# Designing a minibinder against YlbF

The target was YlbF from *Abyssicoccus albus*, a cell fate regulator of the YheA/YmcA/DUF963 family. Its binding site was a helical surface rich in leucine, methionine and aromatic side chains, interspersed with polar and charged groups.

Target sequence: MIQTELKLYDELDRLTMMLIHTDEFNHYIQSKNALKLDESYQTLYEDFIEMKEHVNEVMRFGHYHPDYKTVMKEARQMRKTLTQHPAYVEYKESEIEFYNLLDMTMVELTRSVTDAIEVETNNPFYEGRLSGHSCNTDGQCGCS

Starting minibinder, 63 residues: MSEAKRKLARGFISILRLLQYVDGGSSRSTRKVVETMIRVLEEVADDDPEIEEAIEFLRRFLQ

Backbone model:
């Protein structure tokens, strides 16, 4: 066991130790690191940051700037190219998969707590079910 | 009052610690998870001081 991994285990409980051994977690970490090391992506990113500085300059002078429309179009195209880069796409897909796993884990954990509360209170009906509810505007809302 | 509710709060804090280690704690995805944790704990808090303290901790993280 490597030293960094041992320190992590000292600070985490059993649940989070299970999470770090999942394919979803490891793919997320690997793709995140691969993105950081991808030279073509990082070059595009640096170019995009420079373009955003040009956008800010053009926006300061507004529509009086003769290149306003072109700069805005170029910035949008560079952003599209950046977000379509294969390393970025894989990173975002792995992020979605990992965070879906987290959501399911929280749902399962919450469900086990809700069932335990009903037993302890001797209350057979619990209308405040927590499976997937993340909206505060409607008690029946299933939005996330 | 319920030990199950306290275990839920501890599990949520452990998940947050993992996310802080992985993402540094500032990612949009991490913030959405923390917002969900808060909403869940608020539904089961039932004035338990330990649960309220966990909620406050999670809210400070979002600030």
């Amino acid at each position: 066991m490597i030293q960094t991994e041992l320190k992590l285990y000292d600070e985490l409980d059993r649940l989070t130790m299970m999470l770090i051994h999942t394919d979803e977690f490891n793919h997320y970490i690997q793709s995140k690191n691969a993105l950081k090391l991808d030279e073509s992506y990082q070059t595009l990113y640096e170019d995009f940051i420079e373009m955003k500085e040009h956008v800010n300059e053009v926006m300061r002078f507004g529509h009086y700037h003769p290149d306003y429309k072109t700069v805005m179009k170029e910035a949008r195209q560079m952003r599209k190219t950046l977000t379509q880069h294969p390393a970025y796409v894989e990173y975002k897909e792995s992020e979605i998969e990992f965070y879906n796993l987290l959501d399911m884990t929280m749902v399962e954990l919450t469900r086990s707590v809700t069932d335990a509360i009903e037993v302890e209170t001797n209350n057979p009906f619990y209308e405040g079910r927590l499976s997937g509810h993340s909206c505060n505007t409607d008690g029946q809302c299933g939005c996330s | 009052m319920s030990e199950a509710k306290r275990k839920l709060a501890r599990g949520f804090i452990s998940i947050l610690r993992l996310l802080q280690y992985v993402d540094g704690g500032s990612s949009r995805s991490t913030r959405k998870v923390v917002e969900t944790m808060i909403r869940v704990l608020e539904e089961v808090a039932d004035d338990d001081p330990e649960i309220e303290e966990a909620i406050e901790f999670l809210r400070r993280f979002l600030q």

All structures and outcomes described here were computed predictions, and none was measured in a laboratory.

The starting binder engaged the site with two helices. On helix 1, Leu8, Phe12, Ile15, Leu18, Leu19 and Val22 formed a hydrophobic stripe, followed by Asp23, which paired with target Lys32. Helix 2 lay across target Glu95, Tyr99, Met106 and Thr110. Each variant was made from, and compared with, the best design so far, called the baseline. Mutations were always in the binder.

## 1. Glutamate 43 to phenylalanine

Mutating glutamate 43 to phenylalanine strongly disfavoured the predicted interaction. Glu43, on helix 2, had no steady contact with the target, and the variant could not be placed confidently, so the contacts did not explain the loss.

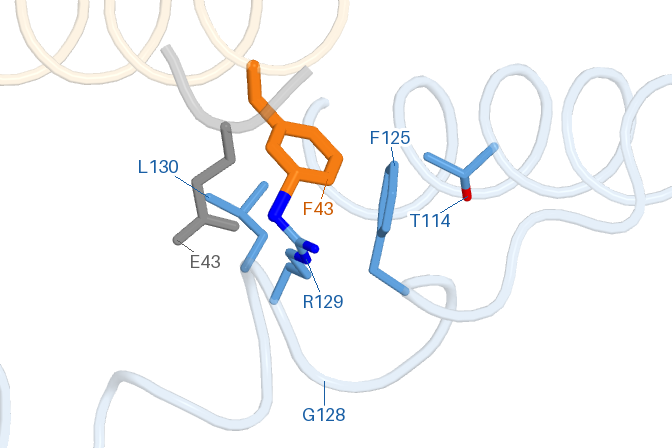
Glutamate 43 to phenylalanine, with the old side chain in gray, the new one in orange, and target residues including Thr114, Phe125 and Arg129 in blue. Only one of the repeated predictions is pictured each time, with dashes for its possible hydrogen bonds; some don't hold up in repeat predictions, and the text doesn't count them.

## 2. Serine 14 to phenylalanine

The serine 14 to phenylalanine variant was expected to bind far less tightly than the baseline. Ser14, on helix 1, only grazed target Asp13 and Thr16. With phenylalanine, no reliable binding arrangement emerged, perhaps because the ring lacked room.

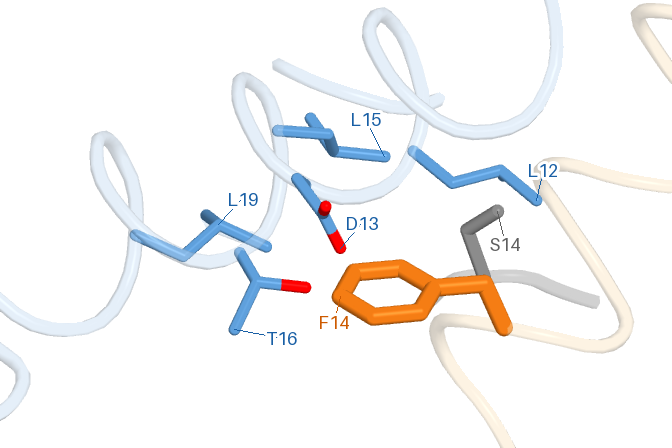
Serine 14 to phenylalanine, with target Leu12, Asp13 and Thr16.

## 3. Leucine 8 to tyrosine

Leucine 8 to tyrosine was predicted to be a large setback. Leu8, early in helix 1, rested against target Leu109 and Val113, whereas the variant found no convincing placement. A bulky ring with a polar hydroxyl may have suited this aliphatic patch poorly.

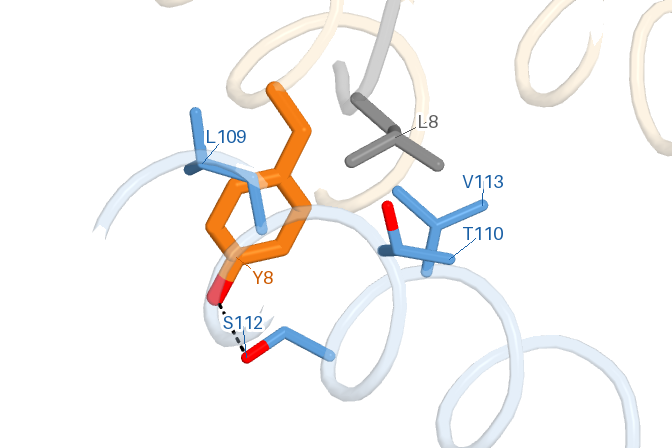
Leucine 8 to tyrosine, with target Leu109, Ser112 and Val113.

## 4. Leucine 8 to phenylalanine

For leucine 8 to phenylalanine, the computed verdict was a severely impaired binder. Leucine's packing against target Leu109 and Val113 again gave way to an uncertain complex. Because phenylalanine lacks tyrosine's hydroxyl, the ring's size or shape was the likelier shared problem.

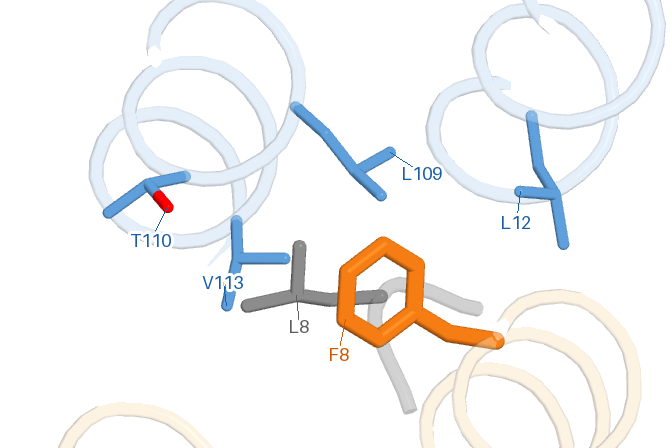
Leucine 8 to phenylalanine, with target Leu12, Leu109 and Val113.

## 5. Leucine 18 to glutamine

In the leucine 18 to glutamine variant, modelled recognition of the target was much poorer. Leu18, on helix 1, had nestled among target Leu19, Ile20 and Phe25, and the variant had no dependable pose. An amide would probably have shed water there without finding replacement hydrogen bonds.

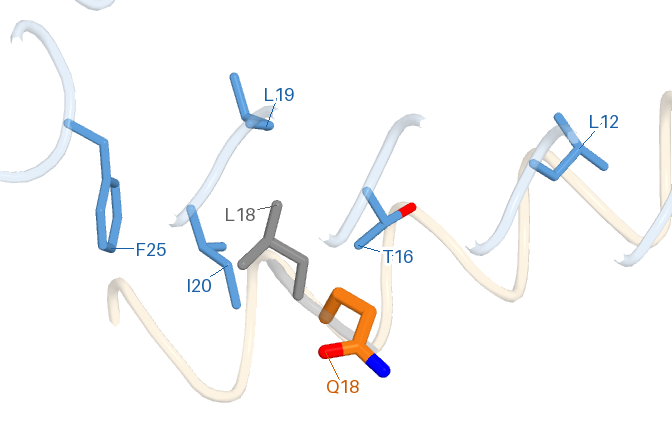
Leucine 18 to glutamine, with target Leu19, Ile20 and Phe25.

## 6. Serine 29 to lysine

Mutating serine 29 to lysine favoured the predicted interaction, and the variant became the baseline. Ser29, on helix 2, had hydrogen-bonded to target Glu95 and touched Tyr99. Lysine packed against both. Its long chain and positive charge plausibly suited an aromatic ring beside an acid, although no salt bridge appeared at this stage.

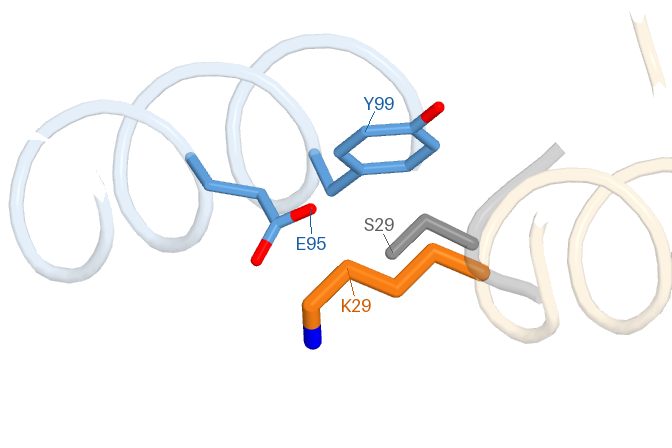
Serine 29 to lysine, with target Glu95 and Tyr99.

## 7. Lysine 29 to alanine

The lysine 29 to alanine variant was expected to bind less tightly, so lysine stayed. Alanine still touched target Tyr99 but no longer reached Glu95, suggesting that length or charge mattered. Elsewhere, a hydrogen bond that binder Ser14 made to target Asp13 in the baseline disappeared.

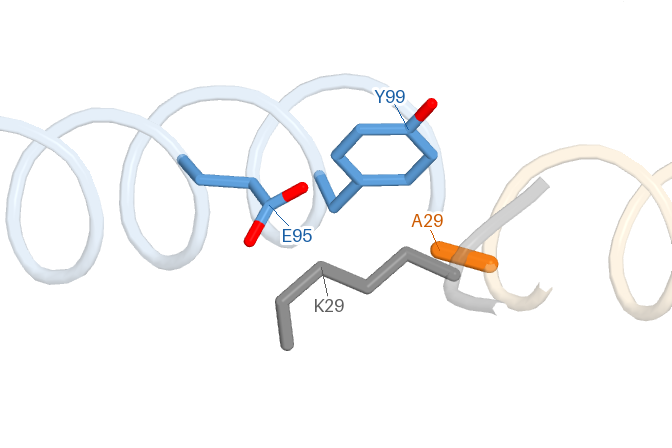
Lysine 29 to alanine, with target Glu95 and Tyr99.

## 8. Tyrosine 21 to glutamate and lysine 29 to arginine

Together, tyrosine 21 to glutamate and lysine 29 to arginine were predicted to be a major setback. Tyr21, on helix 1, had no persistent target contact, while Lys29 lay against target Glu95 and Tyr99. The variant could not be positioned reliably, and neither mutation could be blamed alone.

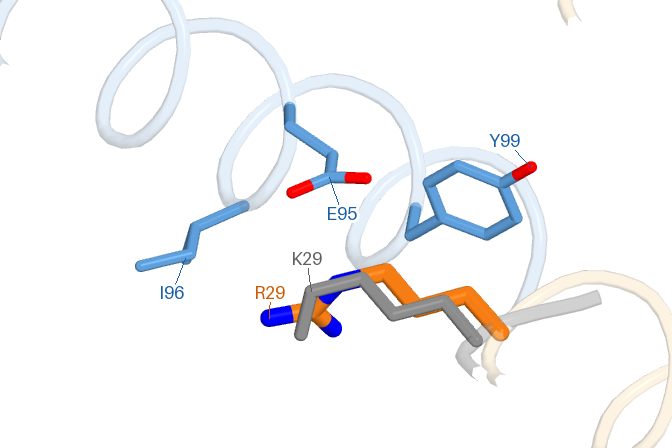
Lysine 29 to arginine, with target Glu95, Ile96 and Tyr99.

## 9. Tyrosine 21 to lysine

For tyrosine 21 to lysine, the computed verdict was a greatly impaired binder. Neither side chain touched the target consistently, so the contacts left this outcome unexplained. A position without an obvious partner was not necessarily free to change.

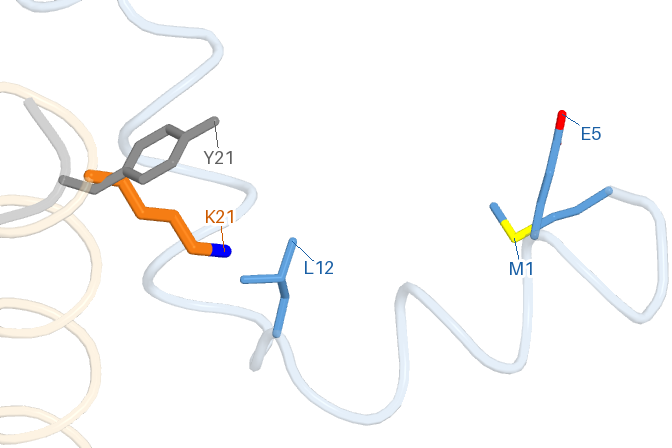
Tyrosine 21 to lysine, with target Met1, Glu5 and Leu12.

## 10. Leucine 18 to phenylalanine

In the leucine 18 to phenylalanine variant, predicted recognition was poorer. The ring kept the baseline's contacts with target Thr16, Leu19, Ile20 and Phe25, and also reached Phe98. The loss was milder than with glutamine, suggesting that this pocket preferred hydrophobic groups but accommodated leucine's shape better.

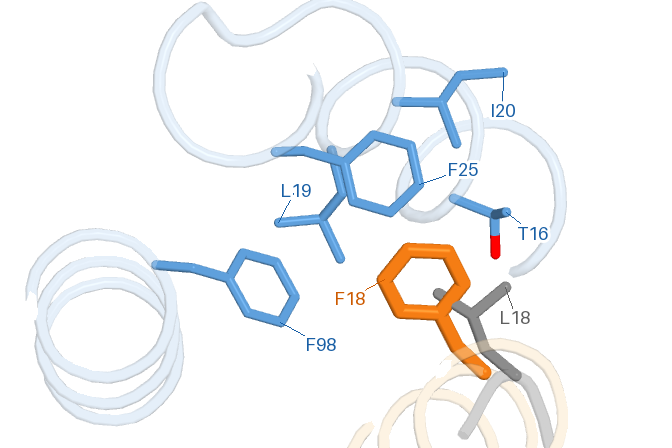
Leucine 18 to phenylalanine, with target Leu19, Ile20, Phe25 and Phe98.

## 11. Leucine 8 to histidine

Mutating leucine 8 to histidine strongly disfavoured the modelled interaction. Where leucine had met target Leu109 and Val113, histidine yielded no trustworthy arrangement. Its flat, polar ring was presumably a poor substitute for a branched hydrocarbon.

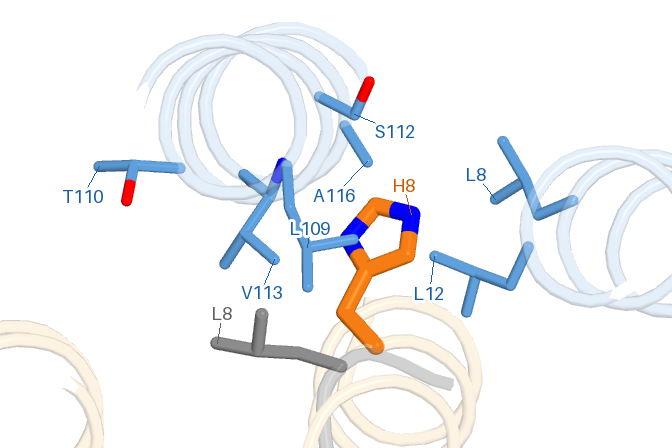
Leucine 8 to histidine, with target Leu109, Thr110 and Val113.

## 12. Leucine 8 to glutamate

The leucine 8 to glutamate variant was expected to bind far more weakly than the baseline. Glutamate still touched target Leu109 and Val113 and added Thr110, but the binder shifted. Binder Lys5 reached target Val113, while binder Thr36 and Val40 left target Met106 and Thr110, respectively. Placing a charge against a nonpolar patch was probably costly.

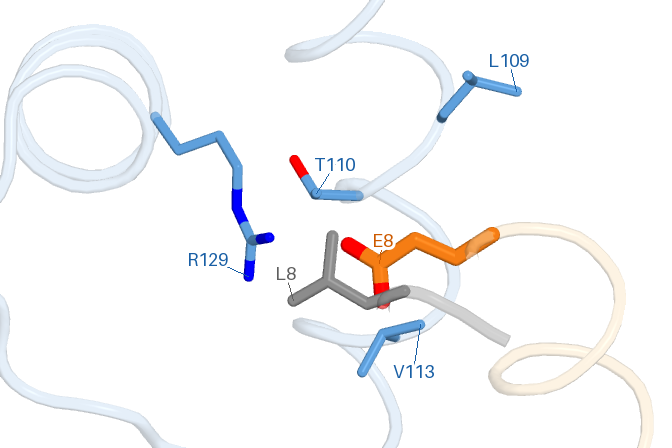
Leucine 8 to glutamate, with target Leu109, Thr110, Val113 and Arg129.

## 13. Serine 14 to alanine

Serine 14 to alanine was predicted to make little difference and was not retained. The hydrogen bond to target Asp13 gave way to packing against target Leu12, and binder Ile15 gained contact with target Leu102. Set beside the phenylalanine result, this suggested that smallness mattered more than the hydroxyl.

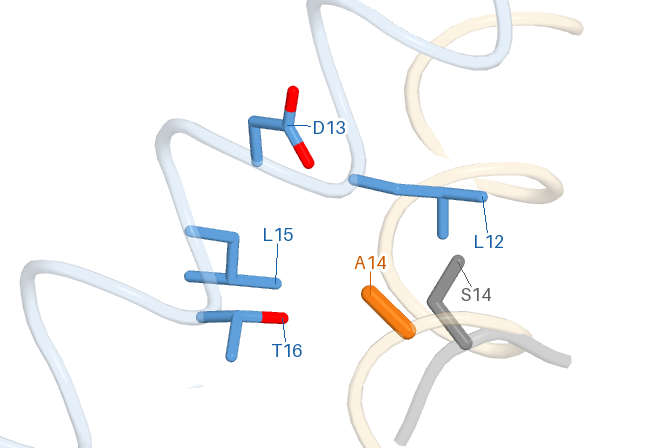
Serine 14 to alanine, with target Leu12, Asp13 and Thr16.

## 14. Leucine 19 to tryptophan and tyrosine 21 to tryptophan

For leucine 19 to tryptophan with tyrosine 21 to tryptophan, the computed verdict was a severely impaired binder. Binder Leu19, on helix 1, had fitted against target Phe98, Tyr99 and Leu102, but the variant had no credible placement. Crowding there was plausible, although either mutation could have been responsible.

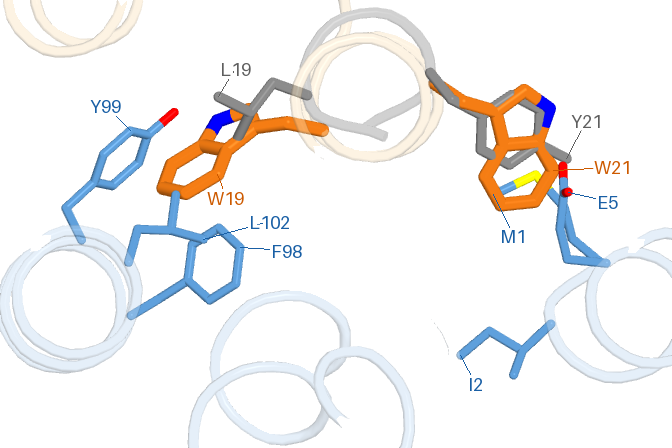
Leucine 19 to tryptophan and tyrosine 21 to tryptophan, laid onto the earlier design's pose, with target Met1, Glu5, Phe98, Tyr99 and Leu102.

## 15. Phenylalanine 12 to leucine

In the phenylalanine 12 to leucine variant, predicted recognition was much poorer. Phe12, on helix 1, had spanned target Met106 and Leu109, whereas leucine reached only Met106. Binder Ser14 also lost its hydrogen bond to target Asp13. The broader ring apparently covered surface that leucine could not.

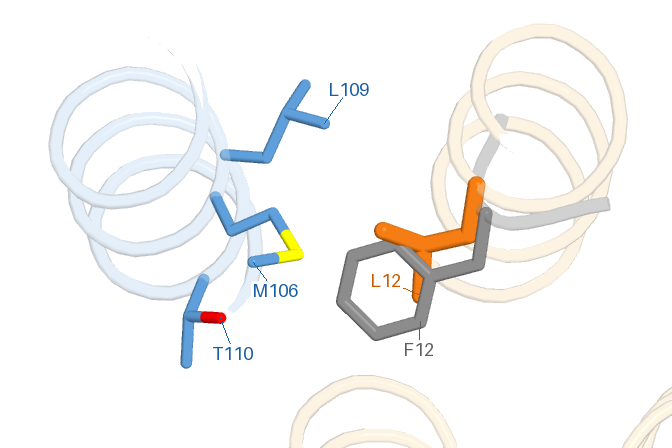
Phenylalanine 12 to leucine, with target Met106, Leu109 and Thr110.

## 16. Leucine 19 to serine

Mutating leucine 19 to serine strongly disfavoured the predicted interaction. A hydrogen bond to target Tyr99 replaced packing against Phe98, Tyr99 and Leu102. The binder shifted, bringing its Ile15 against target Leu102 and Thr105 and its Leu18 against target Phe98, while its Thr30 lost a hydrogen bond to target Tyr99. The new contacts seemingly did not offset exchanging a nonpolar group for a small polar one.

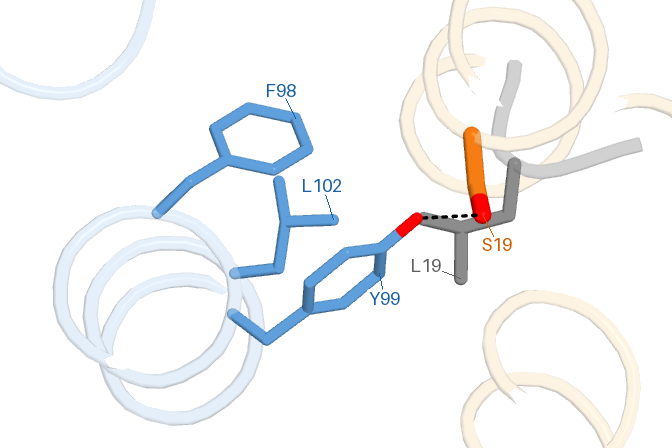
Leucine 19 to serine, with target Phe98, Tyr99 and Leu102.

## 17. Leucine 8 to aspartate

Leucine 8 to aspartate was predicted to be a large setback. Without leucine against target Leu109 and Val113, no well-defined complex emerged. Like glutamate, aspartate probably brought a strongly hydrated charge to a surface that could not satisfy it.

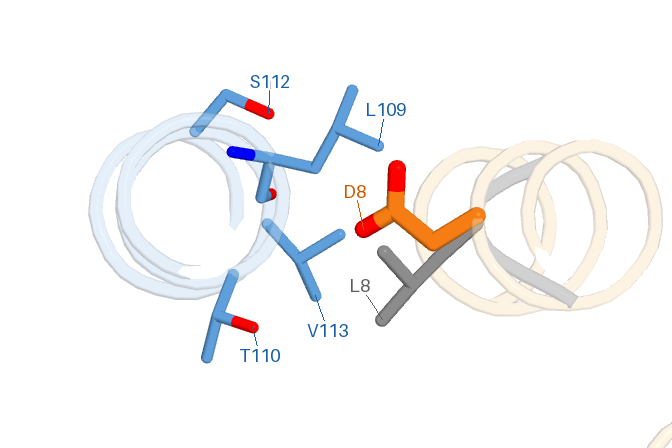
Leucine 8 to aspartate, laid onto the earlier design's pose, with target Leu109 and Val113.

## 18. Valine 40 to proline

The valine 40 to proline variant was expected to bind more tightly and became the baseline. Both residues touched target Thr110 from helix 2. Binder Ile15 gained contact with target Met106 as binder Thr36 lost it, and the hydrogen bonds from binder Ser14 and Thr30 to target Asp13 and Tyr99 disappeared. Proline often bends or disrupts helices and may have adjusted the fit, but the contacts did not clearly explain the gain.

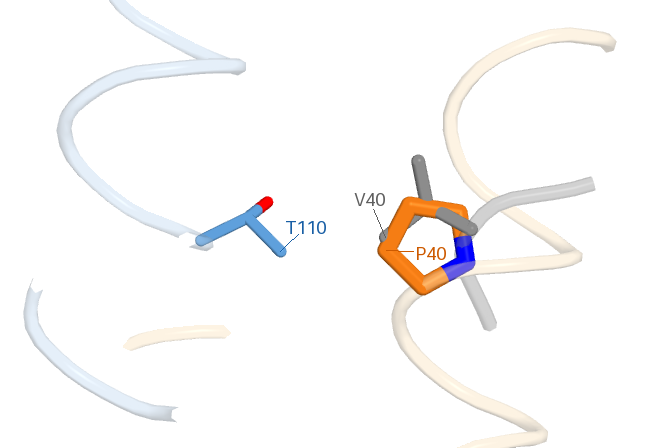
Valine 40 to proline, with target Thr110.

## 19. Leucine 19 to valine and serine 27 to asparagine

Together, leucine 19 to valine and serine 27 to asparagine were predicted to be an improvement, and both were kept. Valine retained target Tyr99 but gave up Phe98 and Leu102. Position 27, on helix 2, had no steady partner before or after.

Binder Ile15 exchanged target Met106 for Leu102 and Thr105, binder Lys29 gained a hydrogen bond to target Tyr28, and binder Leu8 lost a contact with target Thr110. Valine, smaller yet still nonpolar, may have let the helix resettle, but neither mutation was tested alone.

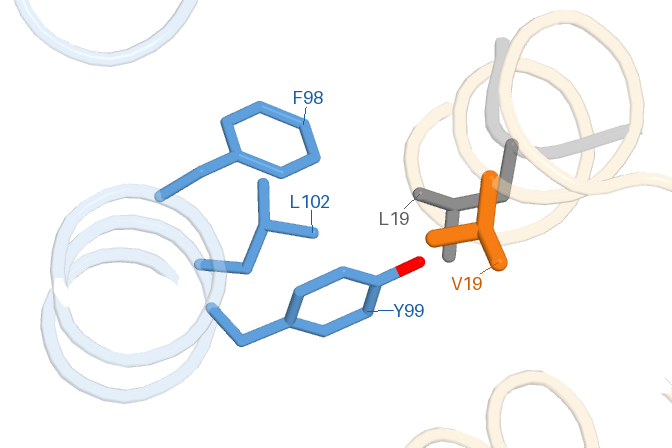
Leucine 19 to valine, with target Phe98, Tyr99 and Leu102.

## The final design

The best design carried leucine 19 to valine, serine 27 to asparagine, serine 29 to lysine and valine 40 to proline. It was predicted to be far better than the starting binder, and its interface was modelled with confidence.

Final sequence: MSEAKRKLARGFISILRLVQYVDGGSNRKTRKVVETMIRPLEEVADDDPEIEEAIEFLRRFLQ

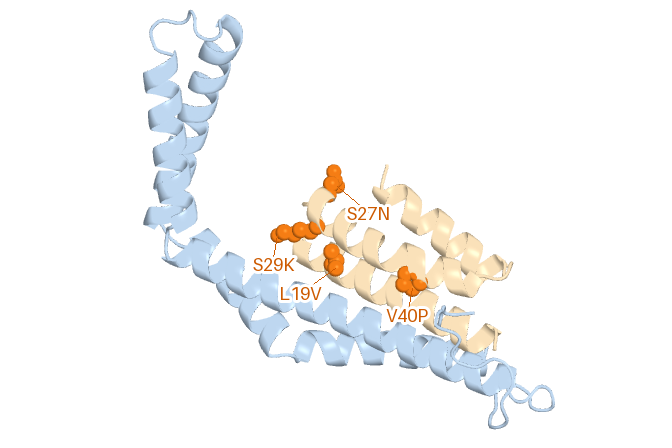
The whole final complex, with the target in pale blue, the binder in pale orange and side chains that differ from the start as orange spheres.

## What the target wanted from a binder

The predictions favoured a closely fitted hydrophobic stripe on helix 1. They preferred leucine at binder position 8 against target Leu109 and Val113, phenylalanine at 12 across target Met106 and Leu109, and leucine at 18 among target Leu19, Ile20 and Phe25. Position 19 suited a modest aliphatic side chain against target Tyr99, and position 14 a small one. Binder Ile15, Val22, Val33 and Met37 added packing but were never varied.

Polar contacts complemented this core. Lysine was favoured at binder position 29, where it ultimately formed a salt bridge with target Glu95 and hydrogen bonds to target Tyr28 and Tyr91. Binder Lys7 and Asp23, both untested, paired with target Glu11 and Lys32, respectively. Proline was favoured over valine at 40, for uncertain reasons.

The predictions argued against rings or acids at position 8, a smaller side chain at 12, bulk at 14, glutamine or phenylalanine at 18, and serine at 19. They also favoured keeping binder Tyr21 and Glu43 over the replacements tried, even though neither made steady contact with the target.